The starting design is an antibody Fv that sits against a helical surface of FliS, a bacterial flagellar secretion chaperone.

Target sequence: MLCSKQQALYAYTQTRISSIEHPLDPIIMLYESSIEALGKAVEAIREKDIQRKIRYIDKAIAILEGLLSSLNTEVGGEIALNLQELYLYMIKELTTANIKNDTAKVEHVTTLLKELKEAWTQIRLEFKSNQ

Starting design: VH: QVQLQQSGADLVRPGASVKLSCTASGFTFTTSTIHWVKQRPEQGLEWIGRILLVMFFTKYAPKFQDKATLTADTSSNTAYLQLSSLTSEDTAVYYCGRDWDFDSWGQGTTLTVSS VL: DIVMTQSQKLMSTSVGDRVSITCKASQIVDHYVAWYQQKPGQSPKPLIYLASNRFTGVPDRFTGSGSGTDFTLTINNVQSDDLADYFCLQSYSGPLTFGAGTKLELK

Co-folded model of the target and the binder:
Amino acid sequence: MLCSKQQALYAYTQTRISSIEHPLDPIIMLYESSIEALGKAVEAIREKDIQRKIRYIDKAIAILEGLLSSLNTEVGGEIALNLQELYLYMIKELTTANIKNDTAKVEHVTTLLKELKEAWTQIRLEFKSNQ
Amino acid sequence: QVQLQQSGADLVRPGASVKLSCTASGFTFTTSTIHWVKQRPEQGLEWIGRILLVMFFTKYAPKFQDKATLTADTSSNTAYLQLSSLTSEDTAVYYCGRDWDFDSWGQGTTLTVSS
Amino acid sequence: DIVMTQSQKLMSTSVGDRVSITCKASQIVDHYVAWYQQKPGQSPKPLIYLASNRFTGVPDRFTGSGSGTDFTLTINNVQSDDLADYFCLQSYSGPLTFGAGTKLELK
Repeated sequence: MLCSKQQALYAYTQTRISSIEHPLDPIIMLYESSIEALGKAVEAIREKDIQRKIRYIDKAIAILEGLLSSLNTEVGGEIALNLQELYLYMIKELTTANIKNDTAKVEHVTTLLKELKEAWTQIRLEFKSNQ
Repeated sequence: QVQLQQSGADLVRPGASVKLSCTASGFTFTTSTIHWVKQRPEQGLEWIGRILLVMFFTKYAPKFQDKATLTADTSSNTAYLQLSSLTSEDTAVYYCGRDWDFDSWGQGTTLTVSS
Repeated sequence: DIVMTQSQKLMSTSVGDRVSITCKASQIVDHYVAWYQQKPGQSPKPLIYLASNRFTGVPDRFTGSGSGTDFTLTINNVQSDDLADYFCLQSYSGPLTFGAGTKLELK
């Protein structure tokens, strides 16, 4: 059985995103981009700028859809299935937040993305150090 | 209905280890984070750490780094707190909580460490 | 570690009063503060998250305010059922830290 960290790495091995230097580098960059977009969405809601809010939430949803479609559930095992479920949850929460201008839901998803980014970053470093 | 059901009270001897459980229902376990806290009357609430269930990633408060081990079993929707090398200082009520905002709390497990 | 200070450990009040419980962070935590109610022998009960949002089922008489370092839980029209310990939590930066609590009791 693959350990949890290897399962996580394999969830994105051979994905649409993983053709670059380290397979997790594009994944981490997408997380960063989605976190940035959601921060701007919160600002837009507070400034009552509906067009900017829609743009930034839609950008984050599109990134999550890309992350979801890139999962390799055949090789990534339980972790890949867990991620599929989590991304669907996040897309649902952001869709609701977009309709209701709910900054609390946006910030909740942002917090989850930050925690996941930290986990991916640690895996990225561990596998680099074990070359 | 969101619920976190913790294991029952435990009485253990110094030097032993114990494993406390927190079983989740009414929500999708793997999309959440389970946190653990320790409560003593004079010390208040102390955060022990959390496990990110999507990837089984743990973080601990520095004070608990060598005391606590967080694990989980997704087939039974159960998170675990293992405490090692027990002393009287480990006598407390232990809670599990869901996510960074603790929007749900377990009922607590009283651990008594007594010679 | 971020210290969350609740300067009043005990507050006496009467039914119908308005009470404000304060919590001060040792450094900026933006609005990542939550409030909980705890009665003897019970687990904490969620009241407020992200400084000002009520958890589902929390009565309107509980309101939260503040950002940065200074936070307040206000209880309007205090009921006898509101007599409990109240504590804050910051979730801005790990380790997560709790205030020591403020006990609310009847005069």

All structures and effects described here come from a structure prediction model, and real binding may differ. Numbering is sequential along each chain and follows no antibody scheme.

CDR-H2 supplies much of the interface. Heavy-chain L52, V54, M55, F56 and F57 cover a largely nonpolar patch that includes target I79, L83, L86, L116, A119 and W120, while heavy-chain R50 and K59 form salt bridges with target E115 and E118. CDR-H1 lies by target E85 and Y89, CDR-H3 by target H108 and T111, and the light chain by target A104 and E107. Each design is built on, and compared with, the best one so far, called the baseline.

With heavy-chain T30→K and T33→L and light-chain H31→R in place, the target is predicted to be engaged far less well than by the baseline. The original residues hydrogen-bond to target E85, E115 and E107, respectively. Lysine and arginine might seem suited to glutamates, but the model can no longer place the binder reliably, so there are no new contacts to interpret and no single mutation can be blamed.

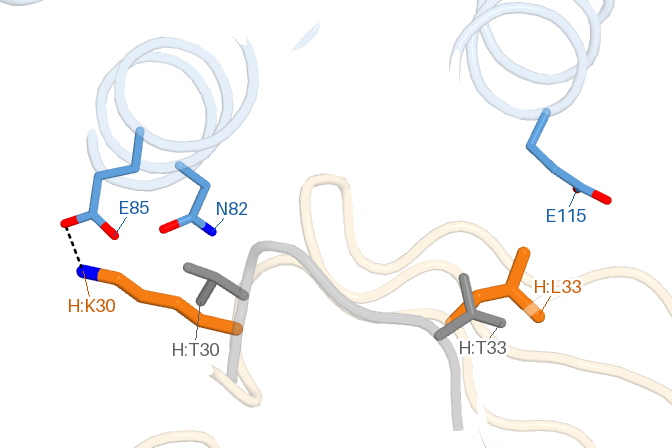
Heavy-chain T30→K and T33→L near target N82, E85 and E115, with old side chains gray, new ones orange and target residues blue. Only one of the repeated predictions is pictured each time, with dashes for its possible hydrogen bonds; the text goes by what most predictions agree on, which may be fewer bonds.

Heavy-chain V54→W sends predicted binding far below the baseline. The valine nestles among target N82, L83, L86 and L116, and its backbone hydrogen-bonds to N82. With tryptophan, no dependable binding arrangement emerges. The indole is probably too large for a space that valine already fills.

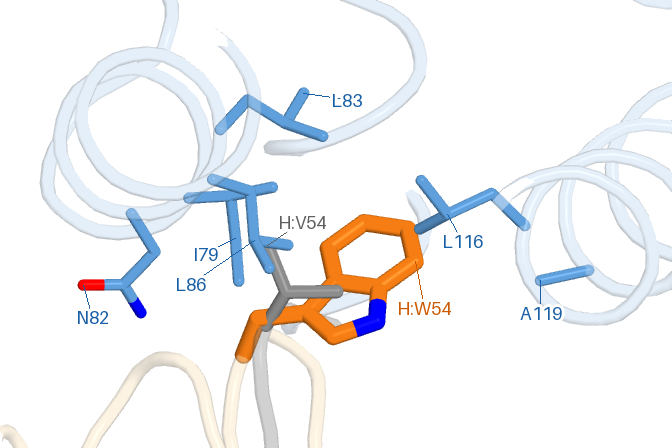
Heavy-chain V54→W with target I79, N82, L83, L86, L116 and A119.

Carrying heavy-chain T33→S, the binder forms a predicted interaction that roughly matches that of the baseline. The threonine hydrogen-bonds to target E115, whereas serine only grazes it, and some packing against target H108, L116 and I123 is lost elsewhere. That hydrogen bond appears dispensable. The baseline stays.

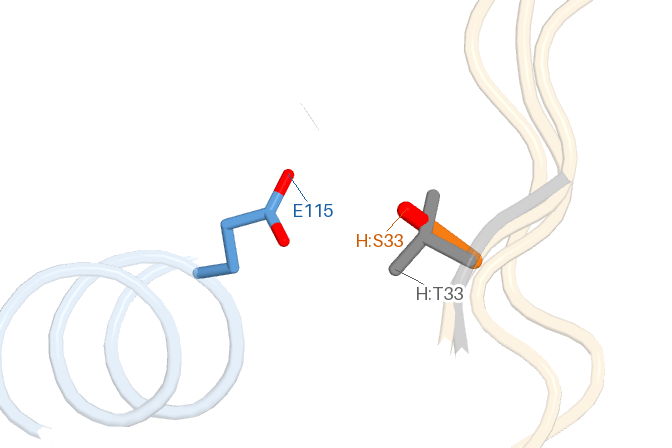
Heavy-chain T33→S beside target E115.

The expected outcome of heavy-chain T31→K is essentially no change in engagement. Lysine keeps the threonine's contacts with target L86 and Y89, plausibly through its aliphatic stem, but forms no salt bridge with target E85. Instead, E85 loses its contact with this position and with heavy-chain T28, along with its hydrogen bond to heavy-chain T30. The threonine is kept.

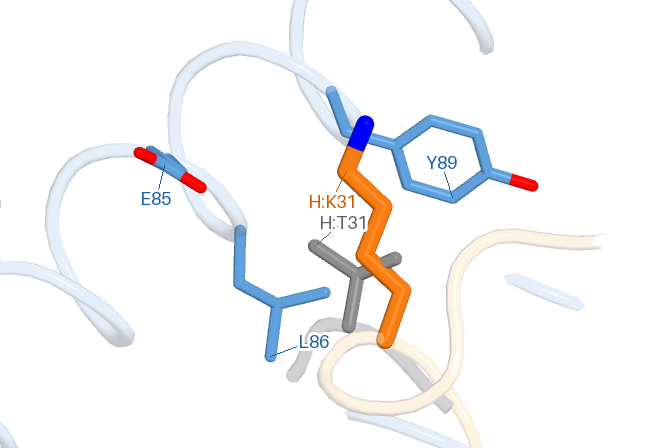
Heavy-chain T31→K with target E85, L86 and Y89.

With heavy-chain D99→Y in place, the modelled engagement is better than the baseline's. The aspartate in CDR-H3 rests against target H108, and tyrosine keeps that contact while also reaching target L112. An aromatic ring likely suits this partly nonpolar surface better than a short carboxylate, which is costly to remove from water. This design becomes the baseline.

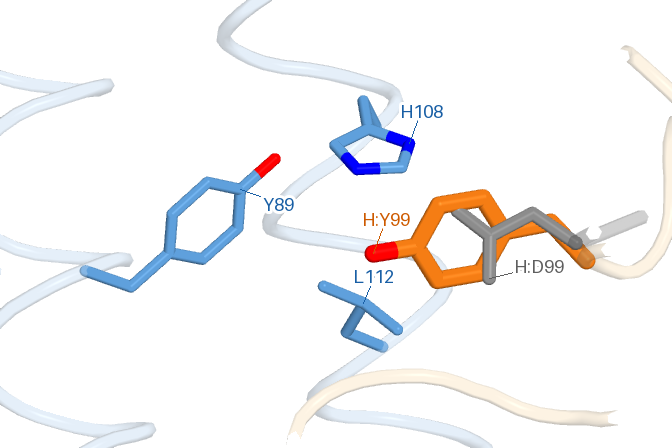
Heavy-chain D99→Y with target Y89, H108 and L112.

Light-chain G94→T leaves computed binding about level with the baseline. Neither residue at this CDR-L3 position makes lasting contact with the target, so the added side chain has no evident partner. It is not retained.

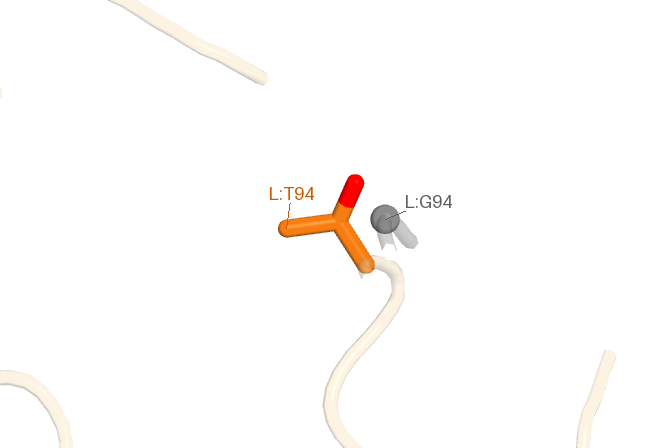
Light-chain G94→T, with no target residue near enough to show.

Carrying heavy-chain T58→A, the binder is predicted to interact more strongly than the baseline does. Neither threonine nor alanine is in persistent contact with the target, and neighboring heavy-chain F57 loses its contact with target I123. The contacts do not explain the gain, although an indirect effect on the shape of CDR-H2 is possible. The alanine joins heavy-chain Y99 in the baseline.

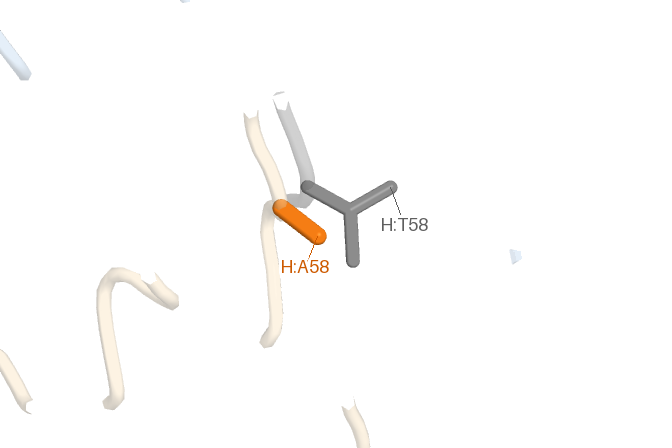
Heavy-chain T58→A, with no target residue in drawing range.

The predicted outcome of heavy-chain Y99→L with light-chain H31→Y and L50→R is a loss of engagement. Heavy-chain L99 still meets target H108 but no longer reaches L112. Light-chain Y31 keeps the histidine's hydrogen bond to target E107 and adds one to target R46. Light-chain R50 forms a salt bridge with E107 but gives up the leucine's contact with target A104. Nearby, light-chain Y49 also leaves A104, and light-chain Y32 loses its hydrogen bond to E107. The new polar contacts may fail to repay these losses, though the mutations cannot be judged separately. None is kept.

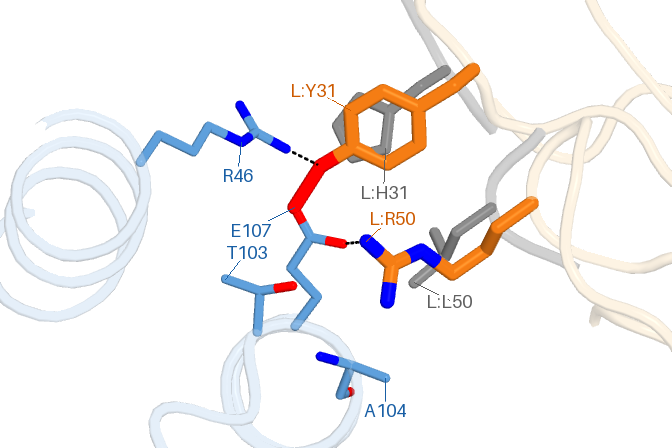
Light-chain L50→R and H31→Y with target R46, T103, A104 and E107.

With heavy-chain T31→I in place, the target is expected to be engaged about as well as by the baseline. Isoleucine, β-branched like threonine, lies against the same target E85, L86 and Y89, while heavy-chain T30 slips off target N82. The extra hydrophobicity finds no new partner, and the baseline stands.

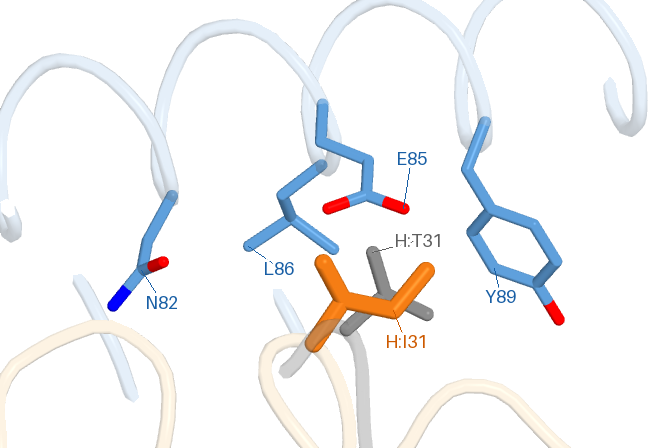
Heavy-chain T31→I with target N82, E85, L86 and Y89.

Heavy-chain F56→M and K59→R, together with light-chain L50→Y, bring predicted binding below the baseline. Methionine gives up the phenylalanine's contacts with target S4, E78 and I79, while arginine preserves the salt bridge to target E118. Light-chain Y50 keeps the leucine's contacts, extends to target T103 and hydrogen-bonds to target R46 and E107. Elsewhere, heavy-chain R50 gains a salt bridge to target E115, but the hydrogen bonds from heavy-chain V54 to target N82 and from light-chain H31 to E107 disappear. The cause cannot be assigned to one mutation, and the set is dropped.

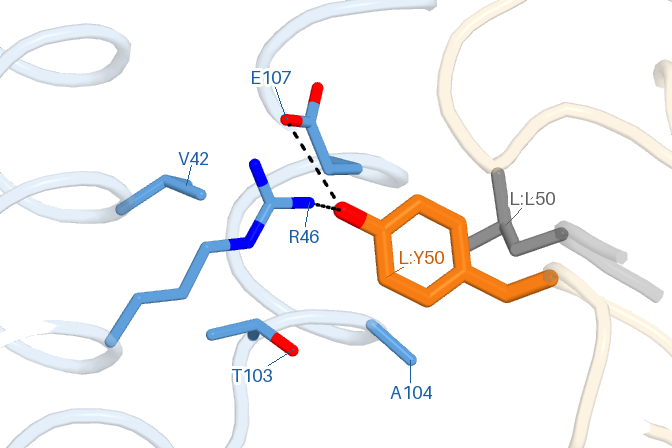
Light-chain L50→Y with target V42, R46, T103, A104 and E107.

Carrying light-chain L96→Y, the binder forms a modelled interaction on a par with the baseline's. The leucine stays clear of the target, and the longer tyrosine just brushes target E115. Heavy-chain W100 gains a hydrogen bond to target H108, but these additions seem too marginal to matter. The leucine remains.

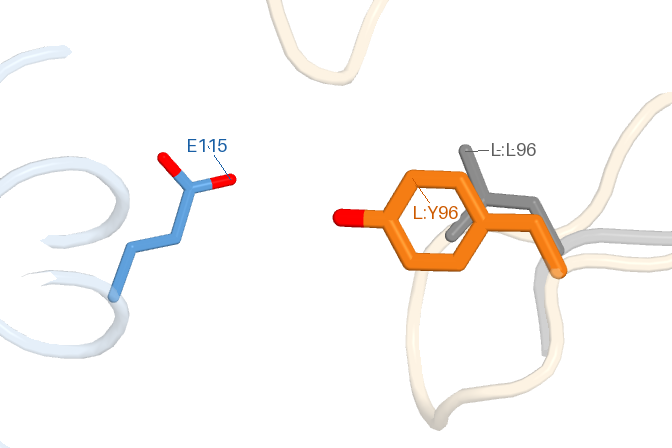
Light-chain L96→Y near target E115.

The computed outcome of heavy-chain F57→W is little change in engagement. Both rings lie against target A119 and Q122. Tryptophan trades contact with target K5 for target E118 and hydrogen-bonds to Q122, while heavy-chain R50 gains a salt bridge to target E115. This position evidently has room for a larger ring but draws no net benefit, so phenylalanine stays.

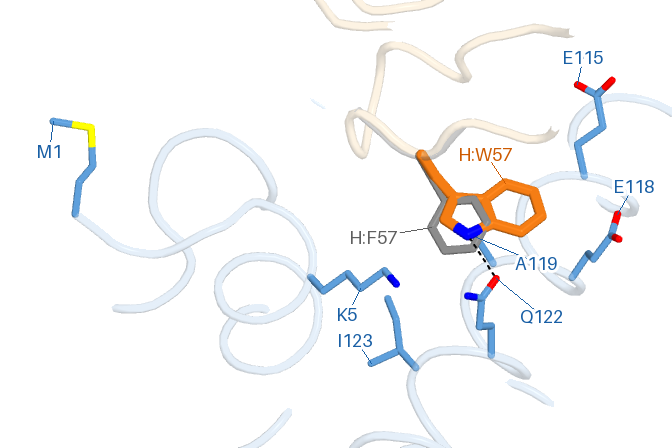
Heavy-chain F57→W with target K5, E115, E118, A119, Q122 and I123.

With heavy-chain W100→Q and light-chain Y49→V and N53→L in place, predicted engagement is better than the baseline's. Glutamine keeps the tryptophan's contact with target T111. The valine, in the framework, loses the tyrosine's contact with target A104, while the leucine skims target T103 and A104 where asparagine skimmed only A104. Heavy-chain R50 gains a salt bridge to target E115, but that bridge also appears in designs that do not improve. Removing two bulky rings may let the binder settle more closely, although no mutation can be credited alone. All three enter the baseline.

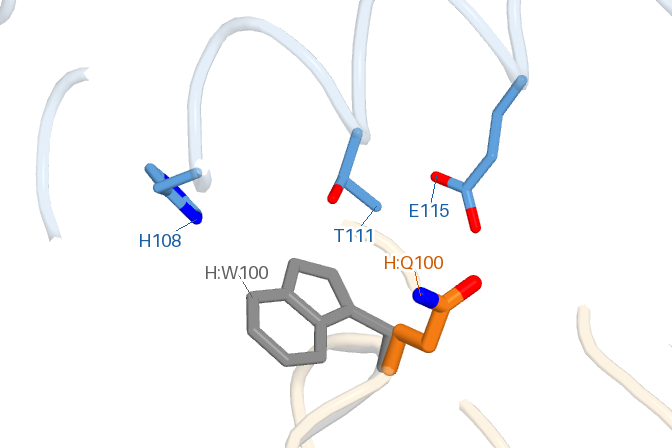
Heavy-chain W100→Q with target H108, T111 and E115.

Heavy-chain F56→L leaves expected binding roughly flat against the baseline. The phenylalanine covers target S4, E78 and I79, whereas leucine makes only glancing contact with S4. Heavy-chain V54 also loses its hydrogen bond to target N82 and its contact with target L116. The contacts do not show why these losses cost so little. The mutation is not adopted.

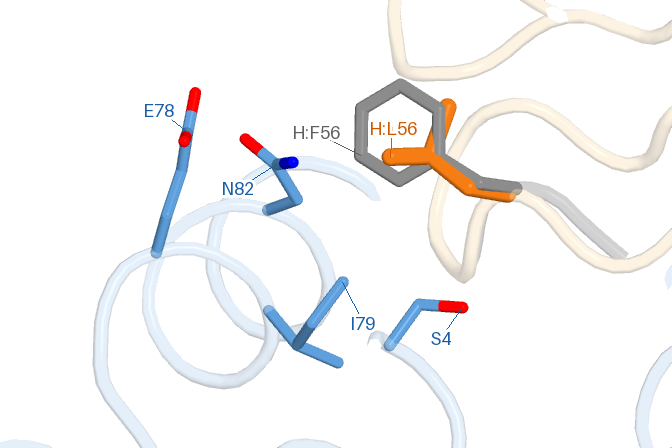
Heavy-chain F56→L with target S4, E78, I79 and N82.

Carrying heavy-chain T31→L, the binder is predicted to hold the target about as firmly as the baseline does. Leucine meets target E85, L86 and Y89 as threonine does, but heavy-chain T28 and T30 lose their contacts with E85, and T30 also leaves target N82. Like lysine and isoleucine, it seems to fit at some expense to its neighbors. The baseline is unchanged.

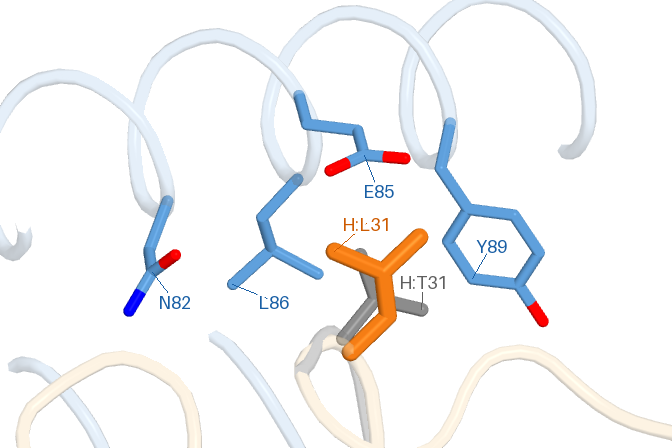
Heavy-chain T31→L with target N82, E85, L86 and Y89.

The modelled outcome of heavy-chain F56→Y is no appreciable change in engagement. Tyrosine keeps the ring's contacts with target S4, E78 and I79 and adds a hydrogen bond to E78. That bond may merely replace one with water, and phenylalanine is retained.

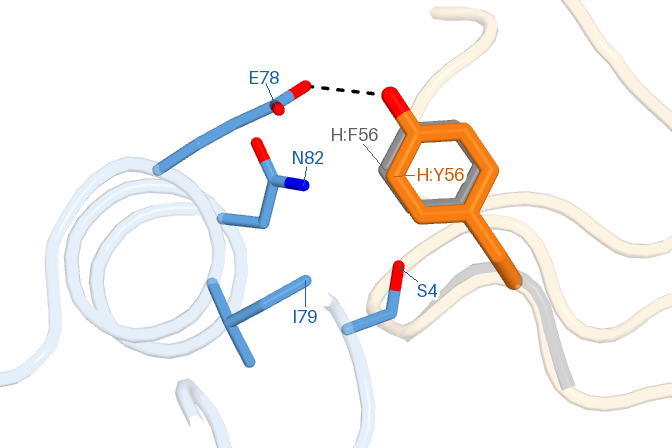
Heavy-chain F56→Y with target S4, E78, I79 and N82.

The best design overall carries heavy-chain T58→A, D99→Y and W100→Q with light-chain Y49→V and N53→L. It is predicted to bind far better than the starting design, and its interface is modelled with confidence.

Final design: VH: QVQLQQSGADLVRPGASVKLSCTASGFTFTTSTIHWVKQRPEQGLEWIGRILLVMFFAKYAPKFQDKATLTADTSSNTAYLQLSSLTSEDTAVYYCGRYQDFDSWGQGTTLTVSS VL: DIVMTQSQKLMSTSVGDRVSITCKASQIVDHYVAWYQQKPGQSPKPLIVLASLRFTGVPDRFTGSGSGTDFTLTINNVQSDDLADYFCLQSYSGPLTFGAGTKLELK

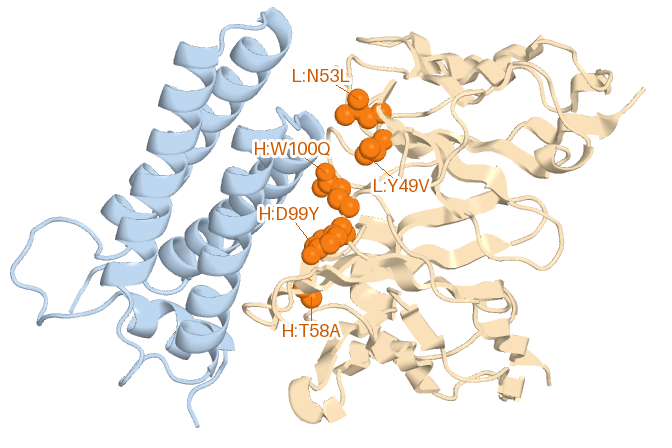
The final complex, with the target pale blue, the binder pale orange and side chains that differ from the start as orange spheres.

Against FliS, the predictions favor a hydrophobic CDR-H2 over the nonpolar patch. They favor a compact side chain at heavy-chain 54, flanked by heavy-chain L52 and M55 on target L116, A119 and W120. Rings fit at heavy-chain 56 and 57, although leucine also serves at 56. Tyrosine is preferred to aspartate at heavy-chain 99, where it spans target H108 and L112. Around this core, the best model pairs basic heavy-chain R50 and K59 with target E115 and E118, and hydrogen-bonding heavy-chain T30 and T74 with target E85 and E78. Light-chain H31 and Y32 hydrogen-bond to target E107, with light-chain L50 covering target A104.

The predictions also favor alanine at heavy-chain 58 and, as a set, heavy-chain Q100 with light-chain V49 and L53, while heavy-chain 31 accepts varied side chains without gain. They argue most clearly against tryptophan-sized bulk at heavy-chain 54. Replacing light-chain H31 or L50 with arginine or tyrosine also calls for caution, since every combination that does so fares worse, and an added hydrogen bond or salt bridge is no assurance of better predicted binding.